# Reviewing a minibinder against a U5 snRNP-specific protein

The site on this U5 snRNP-specific protein poses a mixed chemical problem. It is built mostly of β-strands, whose exposed backbone needs hydrogen-bond partners, while nonpolar side chains lie among charged ones. A binder has to satisfy the first and cover the second without stranding a charge.

Target sequence, possibly a single domain of the protein: MHSFQILSVALDGHGGRVFAGCLDNTIRVYDLRGGDAESDVYEGHTDSVTGLSISASGATLLSNAMDHTVRVWDIQPFVHGGKRLVAALRGATHNFEKNLLRVCWSADEQFCSAGSADRYVCVWSMEEVLREKGVGAGTSPLLYRLPGHSGSVNDVCFHPTEPVIASASSDRTVFMGELS

Starting design, a 93-residue minibinder: HIKFKWKGLYATIDLGNWEDVVEYLLRKLEKLEKKTDDEDQRRLLRAQREILEEIKDEPPNAENIRIIAKILLFIYPPDRRRKRDKNVEKFFS

Folding the sequences together gives this model.
């Protein structure tokens, strides 16, 4: 085990850090001021991490992994008890094609979204996620499961100011739609 | 509680016409860049056009599609009171 293939990257402009989602199921953290020195490793996913997104505030990280979970991480410098995992969200799936399914925060941090191999756009409400405070609670506070794509939904992004999401799929289309 | 329908799906863009989509967006951004009198807005439009110029000859890979989606969101927000550009309509499936 001499190297880890990186499948996803997120840059933290606030703290000068790079987060790398790896084939070995970890999220590795690098300090940009310290060269290539690894400063932390986040464990918890049980399969490869294909997508990462840092919130606009720089306080939280989303990860999408082939273990069929989207996870929410506290990435502030210090956390009580050393536990960074805030929640594990279900509803988005990966399949045999092993597409690199991405994940995205809304600009106001009220929502997060993930691609899904089952051809749906998945959107969660962070208010509901935080109210549950449930890692492994077994229920997903999925707010939207939006149809229409005829192939894997690989990427999603939110409009910076409107309640609008764009989704991109292996069906070679981009959808743009309002959530409310 | 789970909502299974789009409230307002206002665009579906067929990227099978990749070269046409890229060319259309380049022309649109160039026009907007020349028309705006706000220097901050002009700078943002120029940055978007320059990114698109860098990828215009590349195939529609996942990252380039993400760039296109972000540009589309930037240019065409859901404003039902504004007239849509007729050329965008040809990208609906």
């Amino acid at each position: 085990m001499h190297s880890f293939q990186i499948l996803s990257v997120a840059l933290d402009g606030h703290g000068g850090r790079v987060f790398a989602g790896c084939l070995d199921n970890t999220i590795r953290v690098y300090d940009l001021r310290g060269g290539d020195a690894e400063s932390d490793v986040y464990e918890g996913h049980t399969d490869s991490v294909t997508g990462l997104s840092i919130s606009a505030s720089g306080a939280t990280l989303l990860s999408n992994a082939m273990d069929h979970t989207v996870r929410v991480w506290d990435i502030q410098p210090f956390v009580h008890g050393g536990k960074r995992l805030v929640a594990a969200l279900r509803g988005a799936t990966h399949n045999f094609e092993k597409n690199l399914l991405r994940v995205c925060w809304s600009a106001d941090e009220q929502f997060c979204s993930a691609g899904s191999a089952d051809r749906y756009v998945c959107v969660w409400s962070m208010e509901e996620v935080l109210r549950e405070k449930g890692v492994g609670a077994g229920t997903s506070p999925l707010l939207y499961r939006l149809p229409g794509h005829s192939g894997s939904v690989n990427d999603v992004c939110f409009h910076p100011t409107e309640p609008v999401i764009a989704s991109a799929s292996s069906d070679r289309t981009v959808f743009m739609g309002e959530l409310s | 509680h789970i909502k299974f329908k789009w409230k307002g799906l206002y665009a579906t863009i067929d990227l099978g016409n990749w070269e046409d989509v890229v060319e259309y967006l380049l022309r649109k951004l160039e026009k907007l860049e020349k028309k705006t009198d706000d220097e901050d807005q002009r700078r943002l439009l120029r940055a978007q056009r320059e990114i698109l110029e860098e990828i215009k000859d590349e195939p529609p890979n996942a990252e380039n599609i993400r760039i296109i989606a972000k540009i589309l969101l930037f240019i065409y927000p859901p404003d039902r009171r504004r007239k849509r550009d007729k050329n965008v309509e040809k990208f609906f499936s």

Nothing was measured, and every structure and outcome here came from computational prediction.

In the starting model, the binder's first strand paired with the target's Val174 to Glu178, an N-terminal loop reached toward the target's Leu142 to Pro147, and the third helix lay across the neighbouring strands. Each variant carried one binder substitution and was compared with the working design, the best up to that point.

## 1. Isoleucine 13 to threonine

The binder's Ile13 formed a backbone hydrogen bond with the target's Val174. Threonine was predicted to be severely damaging, and no reliable complex emerged. It keeps the β-branch but adds a hydroxyl, which probably suited these nonpolar surroundings poorly.

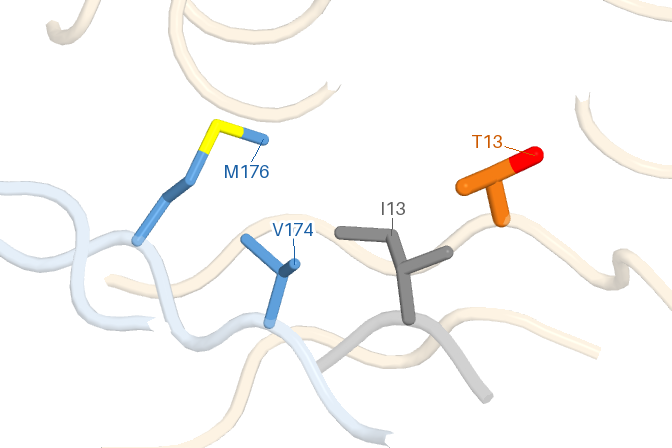
Isoleucine 13 to threonine, overlaid on the earlier pose near Val174 and Met176, with the old side chain gray, the new one orange and target residues blue. The close-ups each come from a single predicted structure, whose polar contacts are dashed; the description keeps to bonds found in a majority of the models.

## 2. Alanine 11 to leucine

The binder's Ala11 touched the target's Met176 and paired with its backbone. With leucine, predicted affinity decreased. Both interactions survived, but the binder shifted: its Ile2 left the target's Leu142 and Tyr144, its Lys3 lost a backbone bond to Leu143, and its Phe4 found new partners. The extra bulk may have forced this rearrangement.

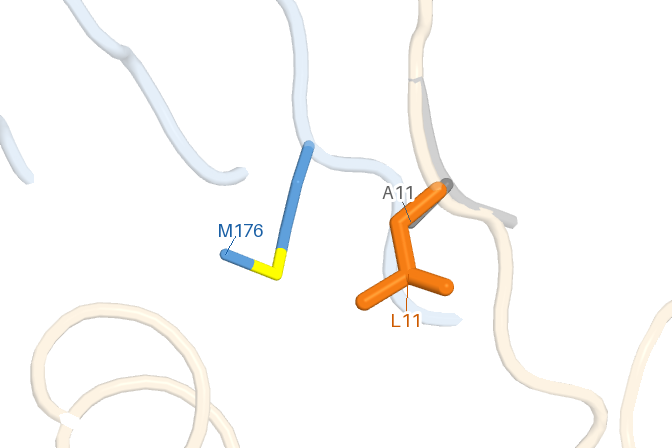
Alanine 11 to leucine, beside the target's Met176.

## 3. Tryptophan 6 to isoleucine

The binder's Trp6 rested against the target's Leu146, Ile165, Phe175 and Gly177 and hydrogen-bonded to the backbone of Pro147. Predicted affinity fell sharply, leaving the binder's placement uncertain. Isoleucine offers neither the indole's broad face nor its NH donor, and either loss could have mattered.

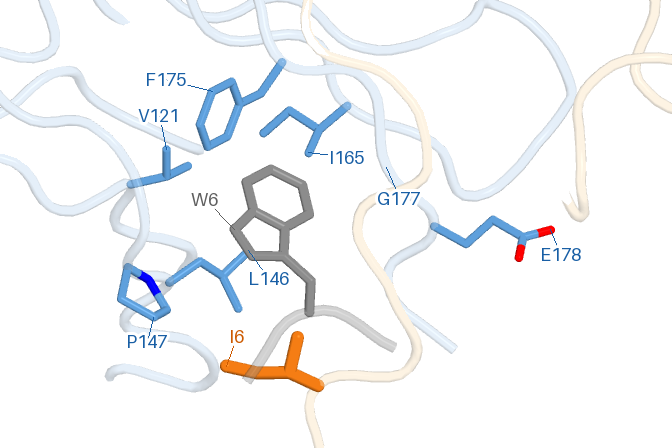
Tryptophan 6 to isoleucine, overlaid on the earlier pose among the target's Leu146, Pro147, Ile165 and Phe175.

## 4. Arginine 66 to lysine

In the third helix, the binder's Arg66 lay against the target's Asp155 and formed a salt bridge with it. Lysine was predicted to be highly damaging, with no dependable binding geometry. Positive charge alone was evidently insufficient, so arginine's reach or flat guanidinium group may have contributed.

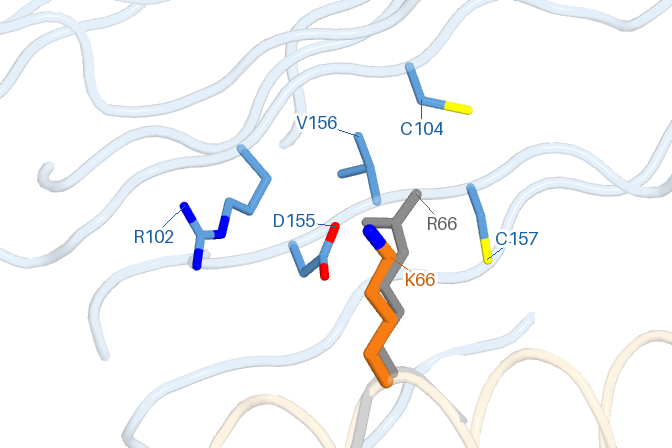
Arginine 66 to lysine, near the target's Arg102, Asp155 and Cys157.

## 5. Alanine 69 to glycine

The binder's Ala69 only grazed the target's Cys157, Ala166 and Val174. Removing its methyl group caused a large decrease in predicted affinity. Gly69 no longer reached Cys157, while the binder's Leu73 lost its hydrogen bond to the target's His159 and its Pro78 left Val164. Glycine probably left a void and loosened the helix.

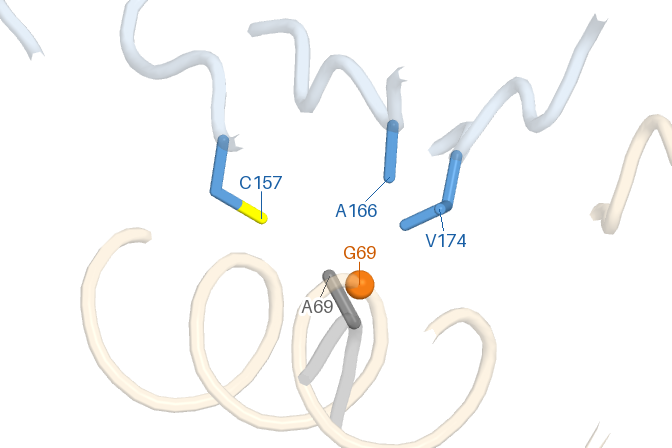
Alanine 69 to glycine, facing the target's Cys157, Ala166 and Val174.

## 6. Isoleucine 13 to glutamine

The working design still had Ile13, paired through its backbone with the target's Val174. Glutamine was predicted to be very damaging, and the complex could not be modelled with confidence. An unbranched polar residue thus fared like threonine, suggesting that polarity was the shared problem.

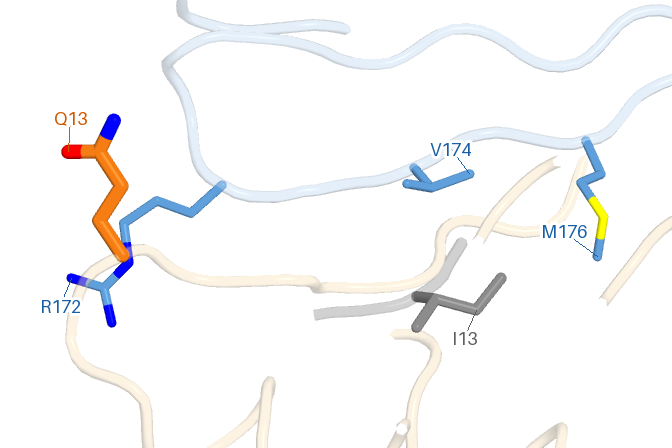
Isoleucine 13 to glutamine, overlaid on the earlier pose near the target's Arg172, Val174 and Met176.

## 7. Leucine 72 to aspartate

The binder's Leu72 leaned on the target's Met176. Predicted affinity dropped steeply with aspartate, and no convincing arrangement remained. A carboxylate is costly to strip of water, and methionine offers no compensating charge. Aspartate may also have weakened the helix.

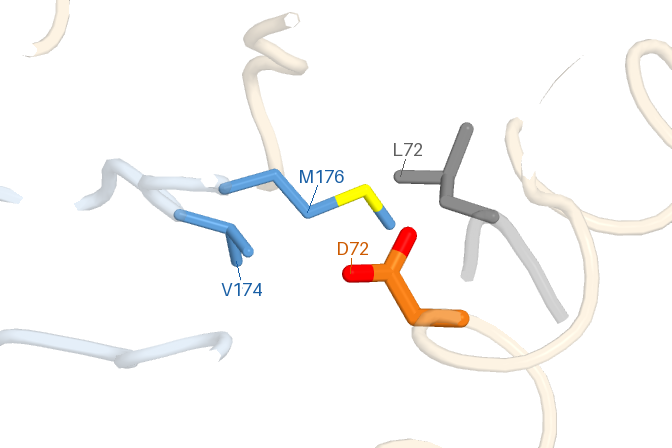
Leucine 72 to aspartate, near the target's Val174 and Met176.

## 8. Alanine 11 to isoleucine

The binder's Ala11 met the target's Met176 through both backbone and side chain. Isoleucine was predicted to be strongly damaging. The same interactions persisted, so the contacts did not explain the loss. Together with the leucine variant, it suggested little room for bulk here.

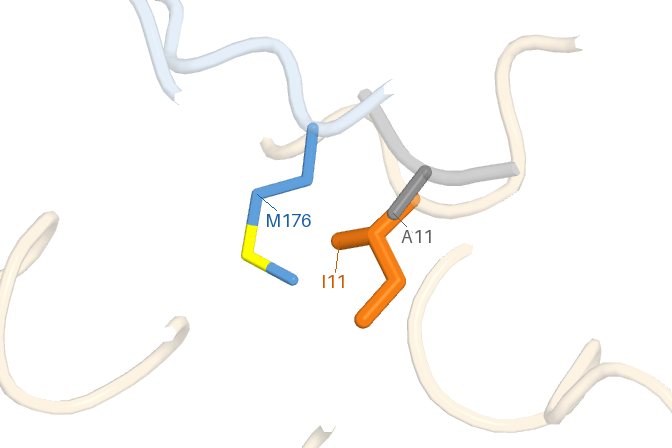
Alanine 11 to isoleucine, beside the target's Met176.

## 9. Lysine 7 to histidine

The binder's Lys7 lay along the target's Glu178 and Ser180. Histidine was predicted to be tolerated, with no clear change, and was not carried forward. It touched Ser180 but not Glu178, implying that the latter side-chain contact contributed little in this design.

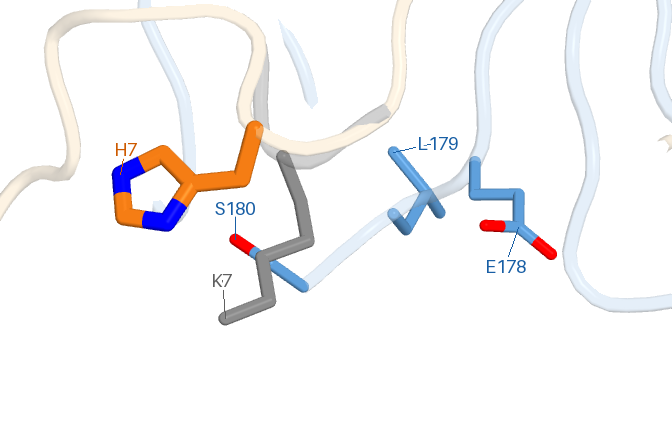
Lysine 7 to histidine, by the target's Glu178, Leu179 and Ser180.

## 10. Phenylalanine 4 to serine

In the N-terminal loop, the binder's Phe4 sat against the target's Arg145. Predicted affinity was essentially unchanged, and the working design kept phenylalanine. Ser4 merely brushed the target's Arg145, Leu146 and Pro147, but the binder's Ile2 gained contact with Arg145, perhaps compensating for the ring.

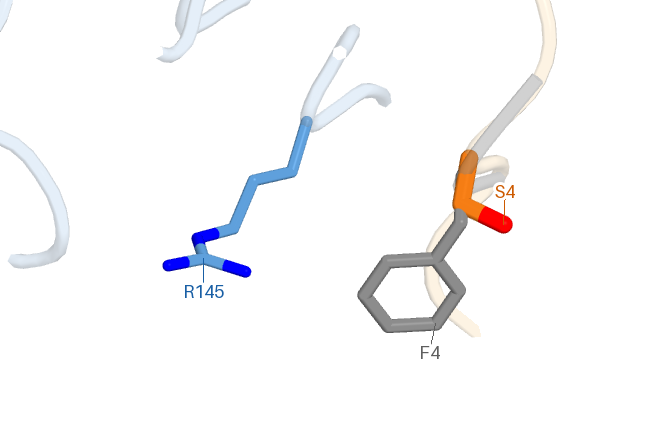
Phenylalanine 4 to serine, next to the target's Arg145.

## 11. Isoleucine 13 to leucine

The binder's Ile13 bonded to the backbone of the target's Val174 without appreciable side-chain packing. Predicted affinity increased greatly with leucine, and this variant became the working design.

Leu13 kept the hydrogen bond and also nestled against Val174. Elsewhere, the binder's Lys7 gained a salt bridge to the target's Glu178, and its Tyr76 replaced Pro78 against the target's Val164. Moving the branch one carbon outward probably improved the fit while preserving the nonpolar character that threonine and glutamine lacked.

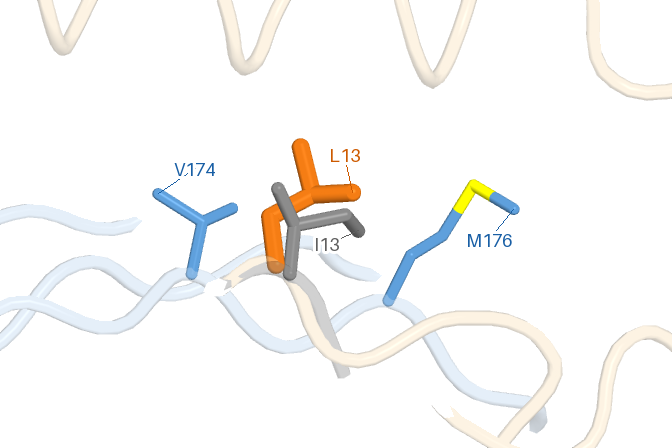
Isoleucine 13 to leucine, by the target's Val174 and Met176.

## 12. Alanine 69 to methionine

The binder's Ala69 made only glancing contact with the target's Cys157, Ala166 and Val174. Methionine was predicted to be advantageous and joined Leu13 in the working design. It engaged those target residues fully and extended to Asp155, Val156, Ser167 and Ala168. Its flexible, nonpolar chain apparently filled space that alanine and glycine left empty.

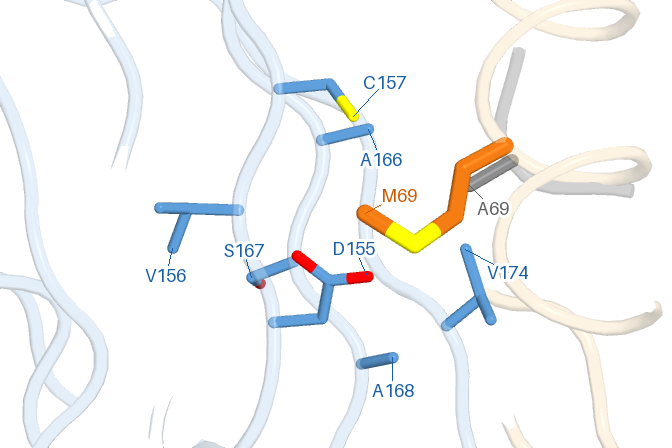
Alanine 69 to methionine, among the target's Asp155 to Cys157, Ala166 to Ala168, and Val174.

## 13. Arginine 66 to isoleucine

The binder's Arg66 now touched the target's Cys157 as well as bridging to Asp155, though it sat near the like-charged Arg102. With isoleucine, predicted affinity decreased. Ile66 still touched Asp155, but the salt bridge was gone, and both it and the binder's Met69 lost Cys157. Those losses seemingly outweighed any relief of repulsion. Lysine had fared worse despite its charge, although in an earlier background, so the salt bridge was probably only part of arginine's role.

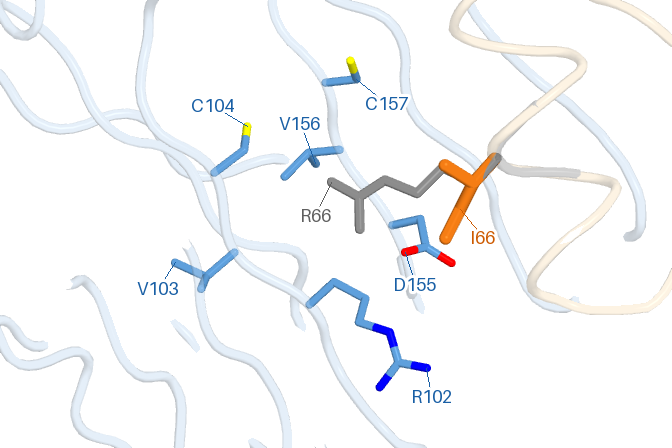
Arginine 66 to isoleucine, near the target's Arg102, Asp155 and Cys157.

## 14. Methionine 69 to phenylalanine

The binder's Met69 spanned the target's Asp155 to Cys157, Ala166 to Ala168, and Val174. Phenylalanine was predicted to be severely damaging. It retained these partners except Cys157. The binder's Tyr76 also left the target's Val164, while its Tyr10 gained Met176. The rigid ring probably could not follow the surface as methionine did.

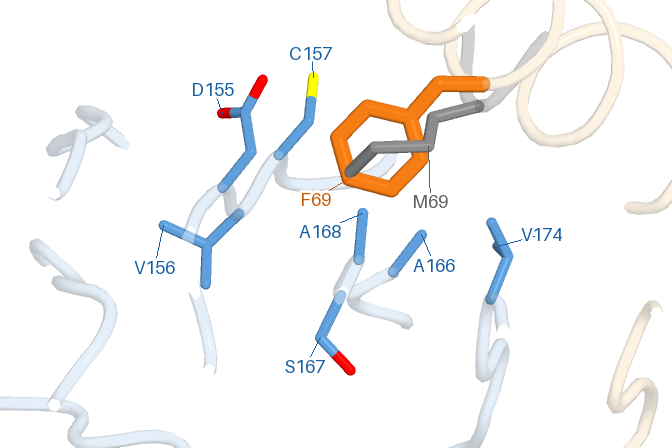
Methionine 69 to phenylalanine, among the target's Cys157, Ala166, Ala168 and Val174.

## 15. Asparagine 87 to glutamine

The binder's Asn87, in the fifth helix, had no persistent target contact. Glutamine was predicted to be neutral and was not retained. It too stayed clear of the target, which likely explains why a longer amide made little difference.

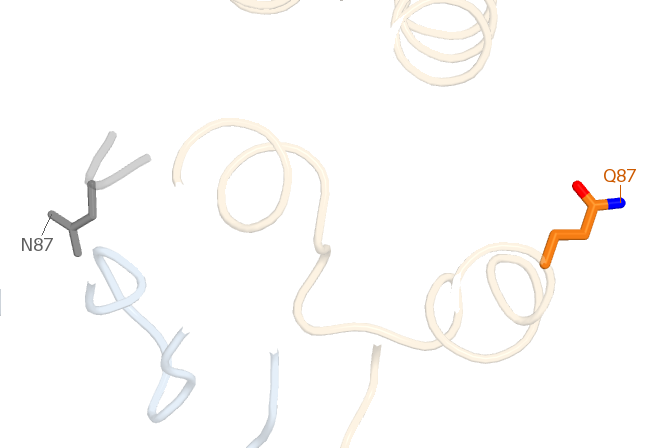
Asparagine 87 to glutamine, with the old binder overlaid on the new pose and no target residue near enough to draw.

## 16. Phenylalanine 91 to tyrosine

The binder's Phe91, further along that helix, also lacked a stable target partner. Predicted affinity held about level, and phenylalanine stayed. Tyrosine formed no lasting contact either, so its hydroxyl presumably had nothing to add at the interface.

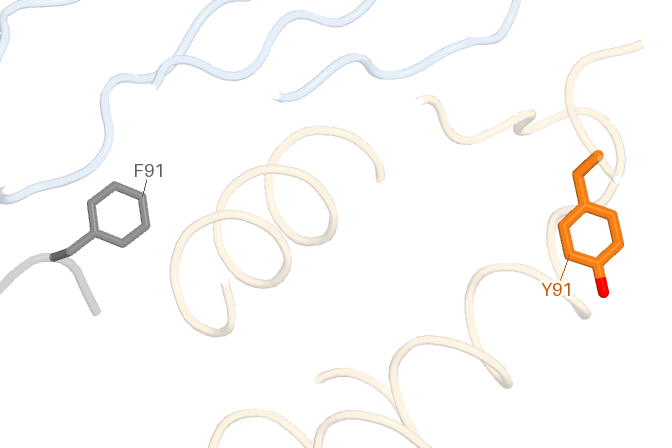
Phenylalanine 91 to tyrosine, with the old binder overlaid on the new pose and no target residue within drawing range.

## 17. Leucine 73 to serine

The binder's Leu73 covered the target's Cys157, His159, Ala166 and Met176, and its backbone hydrogen-bonded to His159. Serine brought a large fall in predicted affinity and left the docking unresolved. A small polar side chain probably could not cover this largely nonpolar patch.

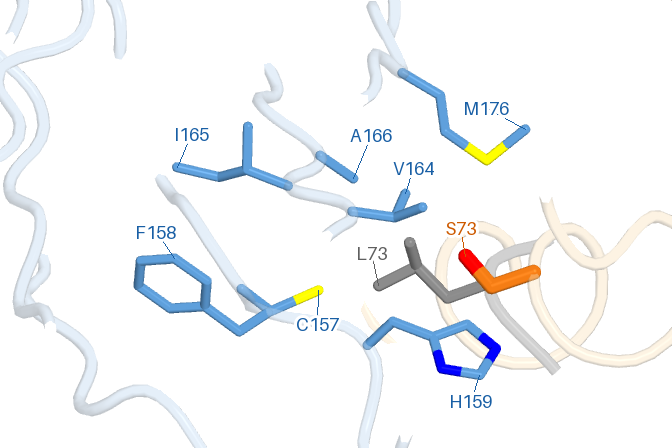
Leucine 73 to serine, facing the target's Cys157, His159, Ala166 and Met176.

## 18. Methionine 69 to asparagine

The binder's Met69 still occupied the surface around the target's Cys157, Ala166 and Val174. Asparagine was predicted to be highly damaging, yielding no trustworthy complex. Its short amide likely underfilled the space and brought polar atoms into a poorly hydrated setting.

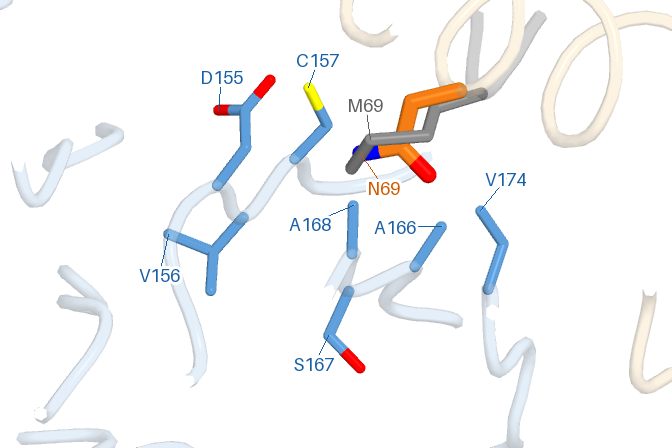
Methionine 69 to asparagine, among the target's Asp155, Cys157, Ala166 and Val174.

## The final design

The best design came from variant 12 and combined isoleucine 13 to leucine with alanine 69 to methionine. Its interface was modelled with confidence, and its predicted affinity was far above that of the start.

Final sequence: HIKFKWKGLYATLDLGNWEDVVEYLLRKLEKLEKKTDDEDQRRLLRAQREILEEIKDEPPNAENIRIIMKILLFIYPPDRRRKRDKNVEKFFS

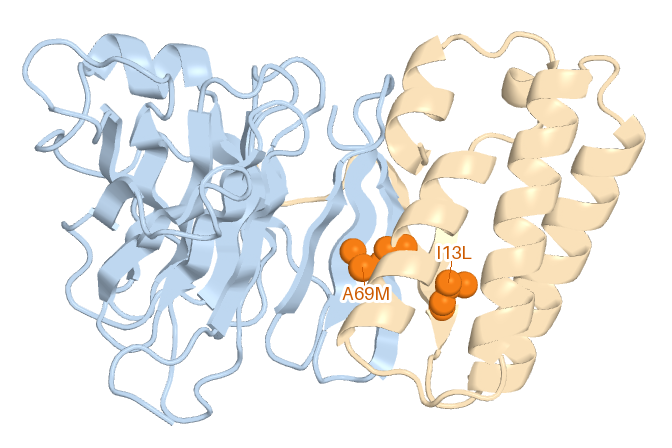
The whole final complex, with the target pale blue, the binder pale orange and the side chains that differ from the start as orange spheres.

## What this target wants from a binder

The predictions favored a binder strand paired along the target's Val174 to Glu178, backed by closely fitted nonpolar side chains. On that strand, they preferred leucine at position 13, against the target's Val174, and alanine at position 11, beside Met176. In the preceding loop, they favored Trp6, which combined a broad ring with a hydrogen bond to the target's Pro147.

On the binder's third helix, the models favored flexible Met69 across the target's Cys157, Ala166 and Val174, Leu72 and Leu73 around its Met176, and Arg66 opposite its Asp155. Binder positions 4, 7, 87 and 91 each tolerated the one substitution tried.

The predictions argued against polar or charged replacements at binder positions 13, 69, 72 and 73, added bulk at 11, glycine or a rigid ring at 69, and giving up Trp6 or Arg66, even for side chains of similar hydrophobicity or charge.